Mutating a minibinder against a YEATS domain-containing protein

The target is a YEATS domain-containing protein from Rotaria.

Target sequence: MSTLTLESRTPIVIIKPILYGNTAKHFGSKRDSDGHTHKWTLYVRSFNNDDMSNYINRIQFRLHETYPNNIRVINQPPFEIEETGWGEFETQIIIFFSDPNEKPVIIYYHLKLFSNDPEVVSGKKPLVNEYYDELLNLIVIFQLP

Starting binder: MSEIVEKVRRMLIEEGIIDEDDEELWEKFREIVERLEKYLGDEGIEKVMNILIEAAKKGLSVSLWVPVPRRR

Predicted starting complex, target first:
Amino acid sequence: MSTLTLESRTPIVIIKPILYGNTAKHFGSKRDSDGHTHKWTLYVRSFNNDDMSNYINRIQFRLHETYPNNIRVINQPPFEIEETGWGEFETQIIIFFSDPNEKPVIIYYHLKLFSNDPEVVSGKKPLVNEYYDELLNLIVIFQLP
Amino acid sequence: MSEIVEKVRRMLIEEGIIDEDDEELWEKFREIVERLEKYLGDEGIEKVMNILIEAAKKGLSVSLWVPVPRRR
């Protein structure tokens, strides 16, 4: 009763700017035990350094099926995983929000290990591949008379 | 005004979400559609708007996170 006079159909947009991608660094040689050549870190971070745990419950990083326990779950910032490998593949970054009734967002991200930059190829500096995007939360409050 | 913006306005009016002469409420929805245009094509915008409309027809409040478009 008392809330019937409020904005009953007012739409609101909340914007959470993010950066996502990976770093990678060559070992300098091929590792004999598994043939891996690179160490890499896959991540999602806030563009404006806000506390992402206020709106994200967890992030799942889905790796290539050949990785043991290939779905990696991070429950609090920093949302990142560190691994080794030898090849590039498509990952899925699945963002689960604090409200469990909200549908997760899926980001398809292709892991980058290789570059034409001689300093990256030699392992003298890391590769960084990073995208900007915005998580958009649409909120509409509907109240019947 | 873009074609999708006009289509969404018609959808909202036809479903009774806004009145034809309520420019203030329409402006708020228009801002949402125009922001969505930065990230989604027309089909994606319609899908999101249909989710909002279906909730409104049931008298439910809704909060949803917009799908991130797949990069090429």

Every structure and binding effect here is a computational prediction, not a measurement.

Q: In the model, does K28D+I32N, in the binder's second helix, tighten or loosen the complex?

A: It loosens it greatly, and no reliable pose emerges. K28 rested on target P11, and I32 on P11, V13 and L138. Short polar side chains probably suit this greasy patch poorly, though the two effects cannot be separated.

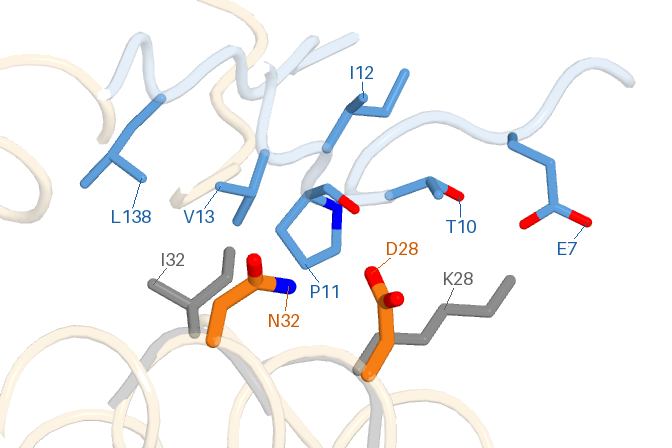
K28D+I32N laid onto the earlier pose near P11, V13 and L138, with old side chains gray, new ones orange and target residues blue. The close-ups each come from a single predicted structure, whose polar contacts are dashed; the text goes by what most predictions agree on, which may be fewer bonds.

Q: Is the L60E variant predicted to bind worse than the best design so far?

A: No, it is better, and L60E is kept. Either residue in this binder loop only grazes target F142, while binder S63 now packs against target E102. Glutamate may suit an exposed position, but the contacts offer no clear explanation.

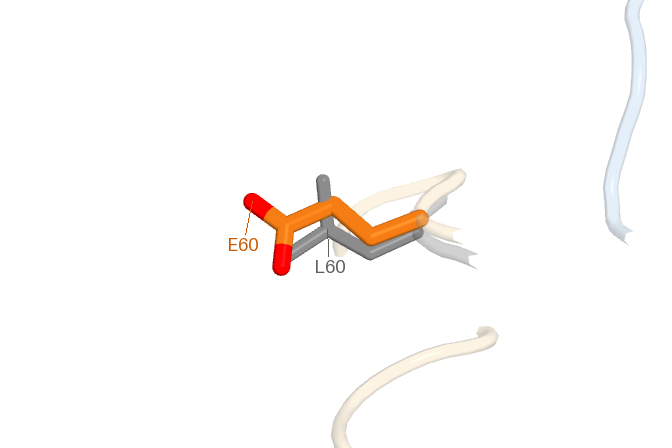
L60E, with no target residue close enough to draw.

Q: Suppose L52V were introduced into the binder's third helix. What would happen to binding?

A: Probably little, and the leucine stays. It reaches target L138 and V140, whereas the shorter valine reaches only V140. The extra contact appears dispensable.

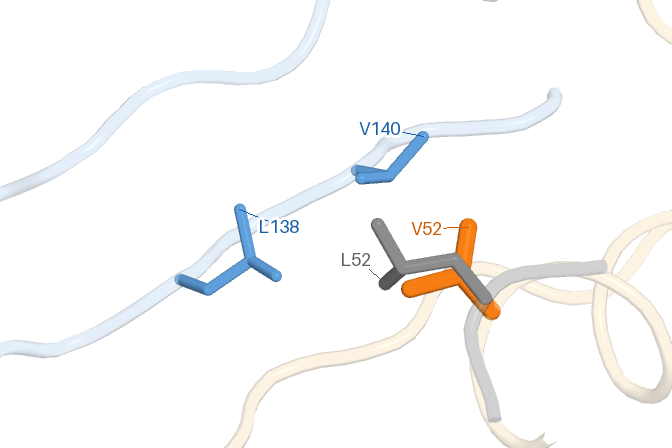
L52V beside target L138 and V140.

Q: Does S61K+W65F tighten or loosen the modelled complex?

A: It loosens it sharply, leaving no trustworthy pose. Binder S61, just before the strand, hydrogen-bonded to the backbone of target F142. W65, on the strand, packed against target K16, Y55, F97, E102 and L135 through N137, and hydrogen-bonded to E102. Phenylalanine is smaller and lacks that donor, but this trial alone cannot apportion the loss.

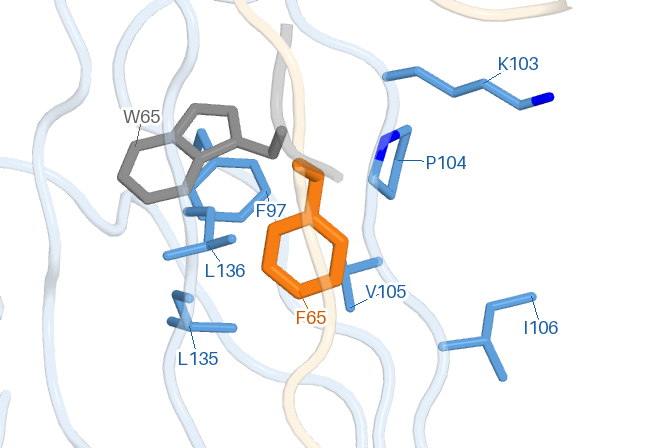
W65F laid onto the earlier pose near target F97, V105, L135 and L136.

Q: Is R71W, in the binder's tail, expected to bind worse than the best design so far?

A: Yes, far worse. The arginine hydrogen-bonded to target Y20 and the Y132 backbone, lay against Y131 and formed a salt bridge with D133. Tryptophan finds no lasting contact, and the pose shifts. Binder R72 takes over the salt bridge, but packing on target P11, V140 and E102 is lost. A bulky, uncharged ring seems ill suited to this polar site.

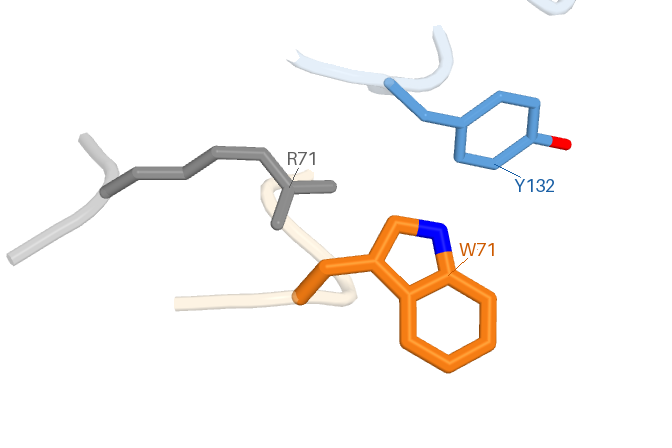
R71W near target Y132, with the old binder laid onto the new pose.

Q: What would S61K alone do to binding?

A: It would probably weaken it. Lysine leans on target I141 but gives up serine's hydrogen bond to the F142 backbone, and binder I17 loses its bond to target R9. The decline is smaller than with S61K+W65F, suggesting that W65F did harm of its own.

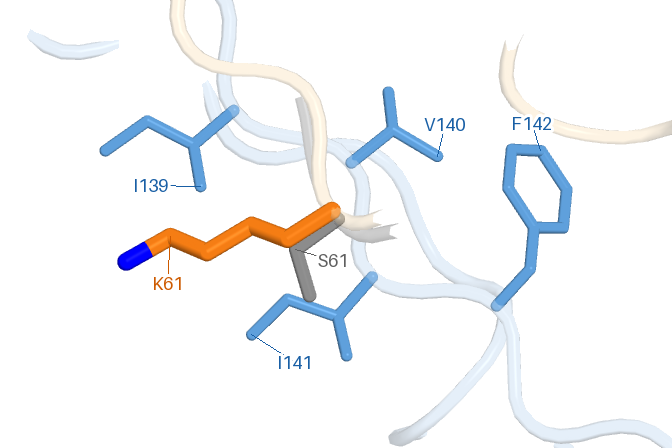
S61K beside target I141 and F142.

Q: In the model, does P69G, in the binder's tail, tighten or loosen the complex?

A: It tightens it greatly, and P69G is carried forward. Proline made no lasting contact, while glycine forms a backbone hydrogen bond with target D133. Proline is rigid and has no backbone NH, so removing it plausibly lets the tail lie along the target. The pose also shifts: binder K28 moves from target T10 and P11 to L6, and binder F29 picks up L6 and F142.

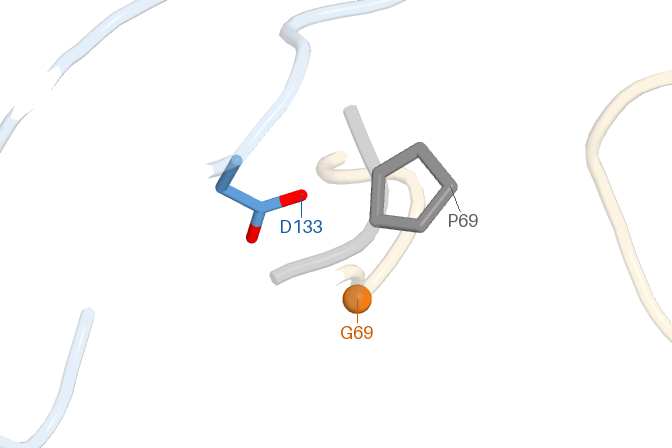
P69G near target D133, with the old binder laid onto the new pose.

Q: Is the L25F variant predicted to bind worse than the best design so far?

A: Yes, much worse. This leucine in the binder's second helix rested on target L4. Phenylalanine meets T5 and L6 instead, and binder E31 loses its contact with target P11. The larger ring may disturb how the helix sits against the target's N-terminal segment.

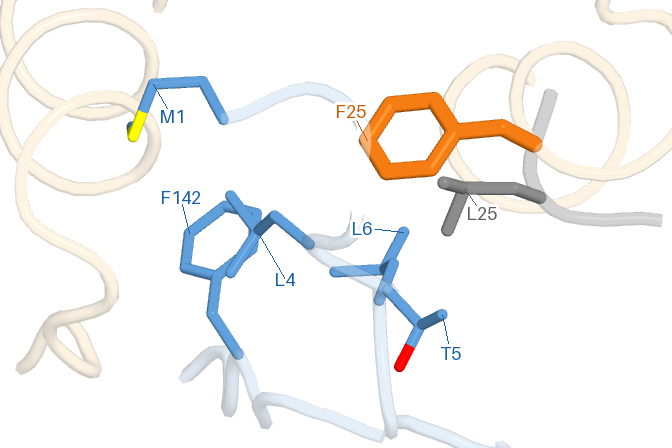
L25F beside target L4, T5 and L6.

Q: Suppose A56D+E60R were introduced. What would happen to binding?

A: It would probably weaken severely, with no dependable pose. A56, in the binder's third helix, packed against target F142, which E60 only brushed. Pressing a charged aspartate against that ring is a plausible cause, but the charge reversal at 60 may also contribute.

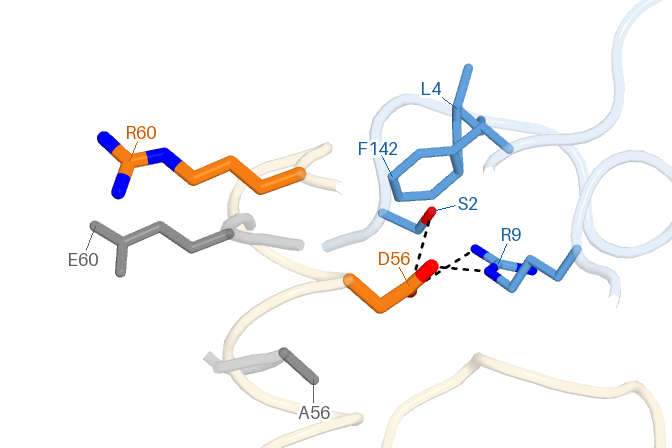
A56D+E60R near target L4, R9 and F142.

Q: Does R35E+L52V tighten or loosen the modelled complex?

A: It tightens it, and both mutations are kept. In the binder's second helix, E35 retains arginine's packing on target V13 but loses its hydrogen bond to the P11 backbone. V52 only skims target L138, V140 and F142, while binder V62 gains packing on V140. L52V alone was neutral, but that was before the pose shifted, so neither mutation can claim the credit.

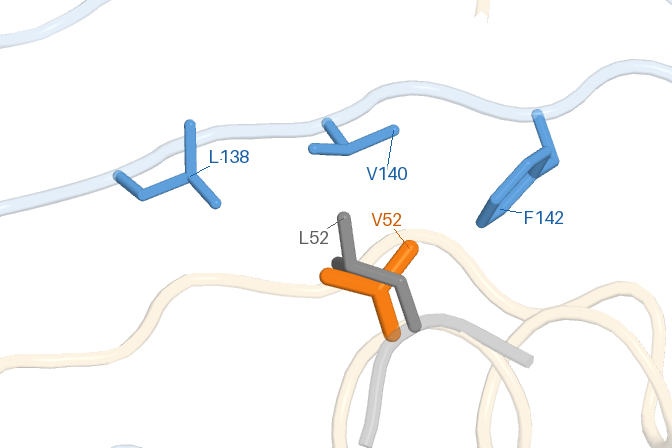
L52V near target L138, V140 and F142.

Q: Is E35M+K58E expected to bind worse than the best design so far?

A: No, it is about equivalent, and is not adopted. Methionine adds target P11 and I12 to the V13 contact, while binder K28 loses its hydrogen bond to the target L6 backbone. Position 58, in the third helix, stays clear of the target. A negative charge at 35 therefore seems unnecessary.

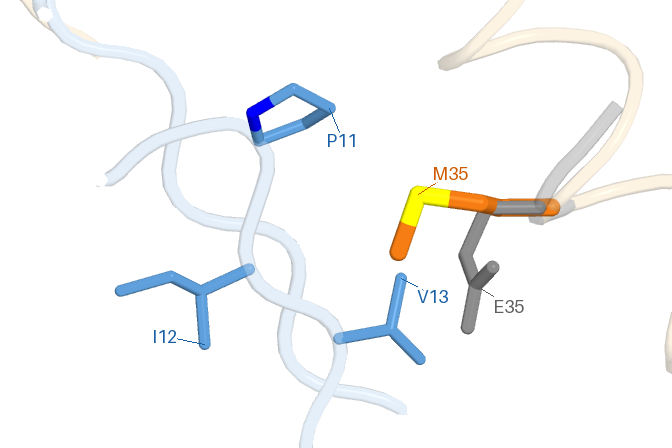
E35M beside target P11, I12 and V13.

Q: What would L64V, on the binder's strand, do to binding?

A: Probably very little, and L64 stays. Valine loses the packing on target L138 but keeps the backbone hydrogen bonds to N137 and L138, which appear to matter more.

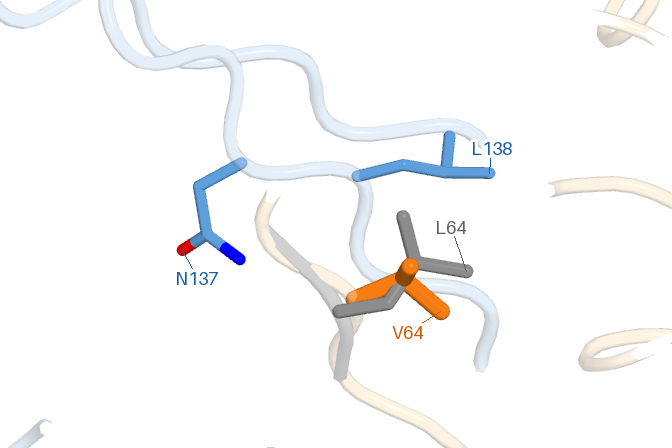
L64V beside target N137 and L138.

Q: In the model, does V66T, further along that strand, tighten or loosen the complex?

A: Neither appreciably, so V66 remains. Threonine has nearly valine's branched shape, and it preserves both the backbone pairing and the packing with target L136.

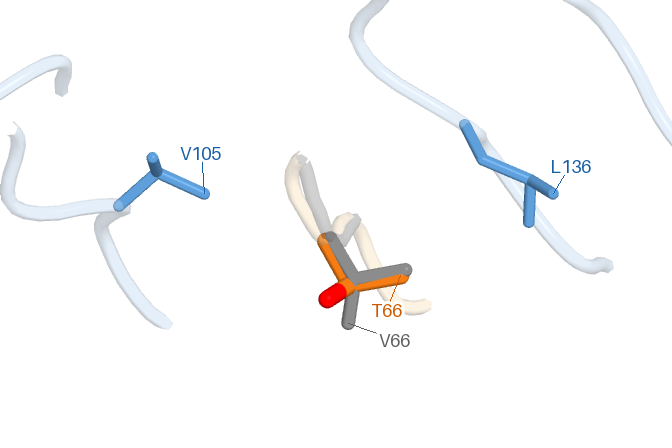
V66T near target V105 and L136.

Q: Is the G69N variant predicted to bind worse than the best design so far?

A: No, it is comparable, and glycine is retained. Asparagine keeps the backbone bond to target D133 and adds a side-chain hydrogen bond and packing there, to no evident benefit. The earlier gain thus probably came from removing proline rather than from anything unique to glycine.

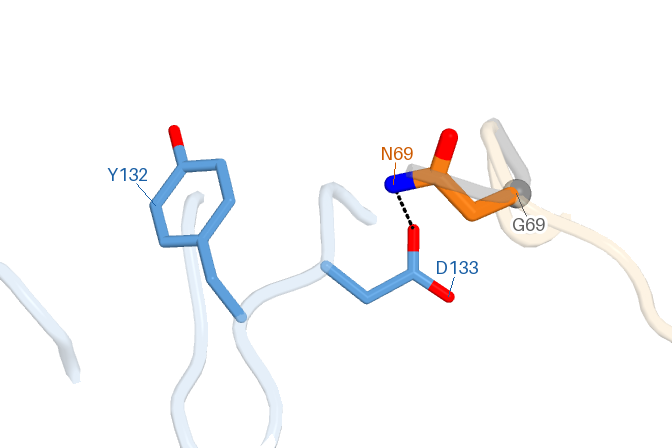
G69N beside target Y132 and D133.

Q: Suppose L64I+P67R were introduced into the binder's strand. What would happen to binding?

A: Probably little, and neither is kept. Isoleucine, like valine, holds the backbone bonds but loses the packing on target L138. Arginine keeps proline's contact with target V105 and adds packing on I107, a hydrogen bond to Y20 and a salt bridge with D133. Exposed polar contacts compete with water, which may explain why they bring no net gain.

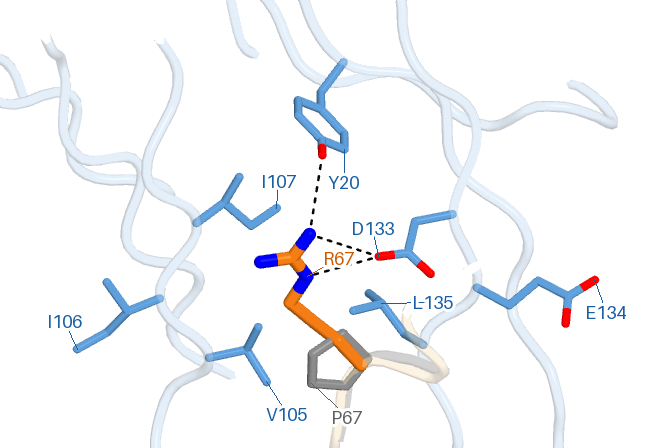
P67R near target Y20, V105, I107 and D133.

Q: Does E31D, in the binder's second helix, tighten or loosen the modelled complex?

A: It leaves it about the same, and E31 stays. Glutamate only brushed target T10 and P11, so the shorter aspartate presumably loses little by falling out of reach.

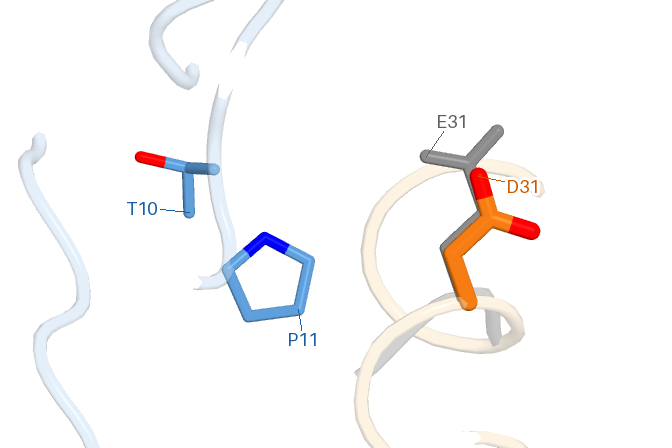
E31D near target T10 and P11.

Q: Is R72K, at the binder's C-terminus, expected to bind worse than the best design so far?

A: No, it is much the same, and R72 stays. Arginine's backbone paired with that of target Y132, whereas lysine just grazes Y131. This terminal bond seems to contribute little.

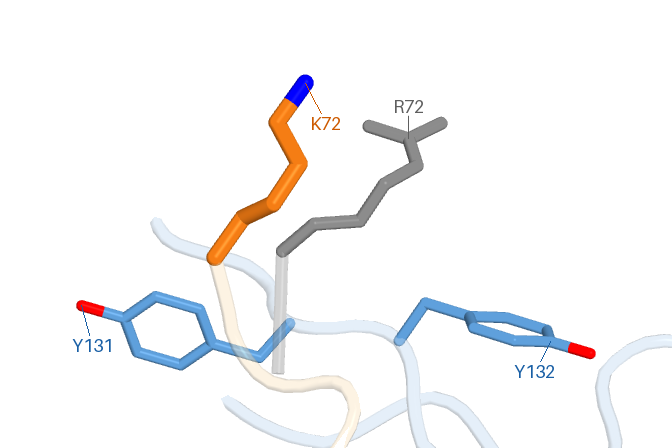
R72K near target Y131 and Y132.

Q: What would K57V+R70K do to binding?

A: Probably not much, and neither is adopted. Position 57, in the binder's third helix, has no lasting target contact either way. In the tail, K70 keeps arginine's packing on target Y132 and E134 and its backbone bond to D133. The salt bridge with E134 disappears, as does binder K28's bond to target L6, and both appear expendable.

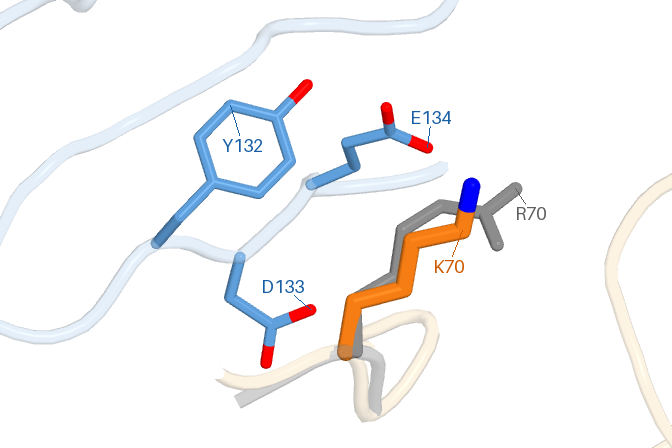
R70K beside target Y132, D133 and E134.

The best design overall carries R35E+L52V+L60E+P69G and is predicted to bind far better than the start, with a confidently modelled interface.

Final binder: MSEIVEKVRRMLIEEGIIDEDDEELWEKFREIVEELEKYLGDEGIEKVMNIVIEAAKKGESVSLWVPVGRRR

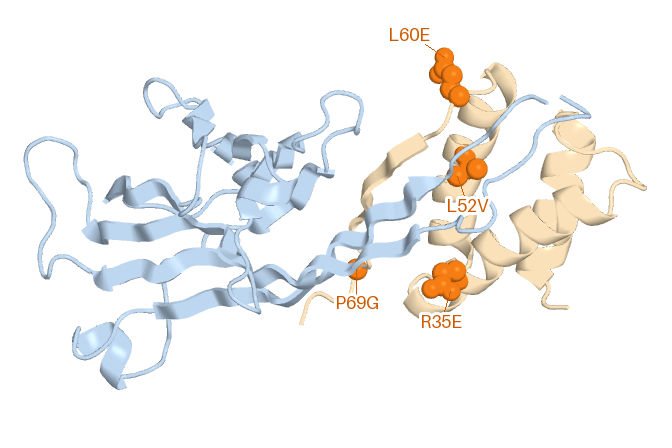
The final complex, with the target pale blue, the binder pale orange and side chains that differ from the start as orange spheres.

The predictions favor a binder whose strand and tail, residues 62 to 72, pair backbone to backbone with the target from V140 back to Y132. Position 69 wants a residue other than proline, with glycine and asparagine both serving. Position 61 favors a small hydrogen-bonding serine over lysine, and 65 appears to want tryptophan, which spans the site around target Y55 and F97 and bonds to E102. Positions 64 and 66 accept branched substitutes that preserve the pairing.

On the helices, the models favor nonpolar side chains over the target's greasy face: I32, L36 and Y39 across P11, V13, I15, L136 and L138, and F29 and a small A56 against F142. That preference rests on contacts and paired mutations rather than single tests. They argue against short polar residues at 28 and 32 together, A56D with E60R, and bulky rings at 25 or 71. Extra contacts at the margins bring little predicted gain.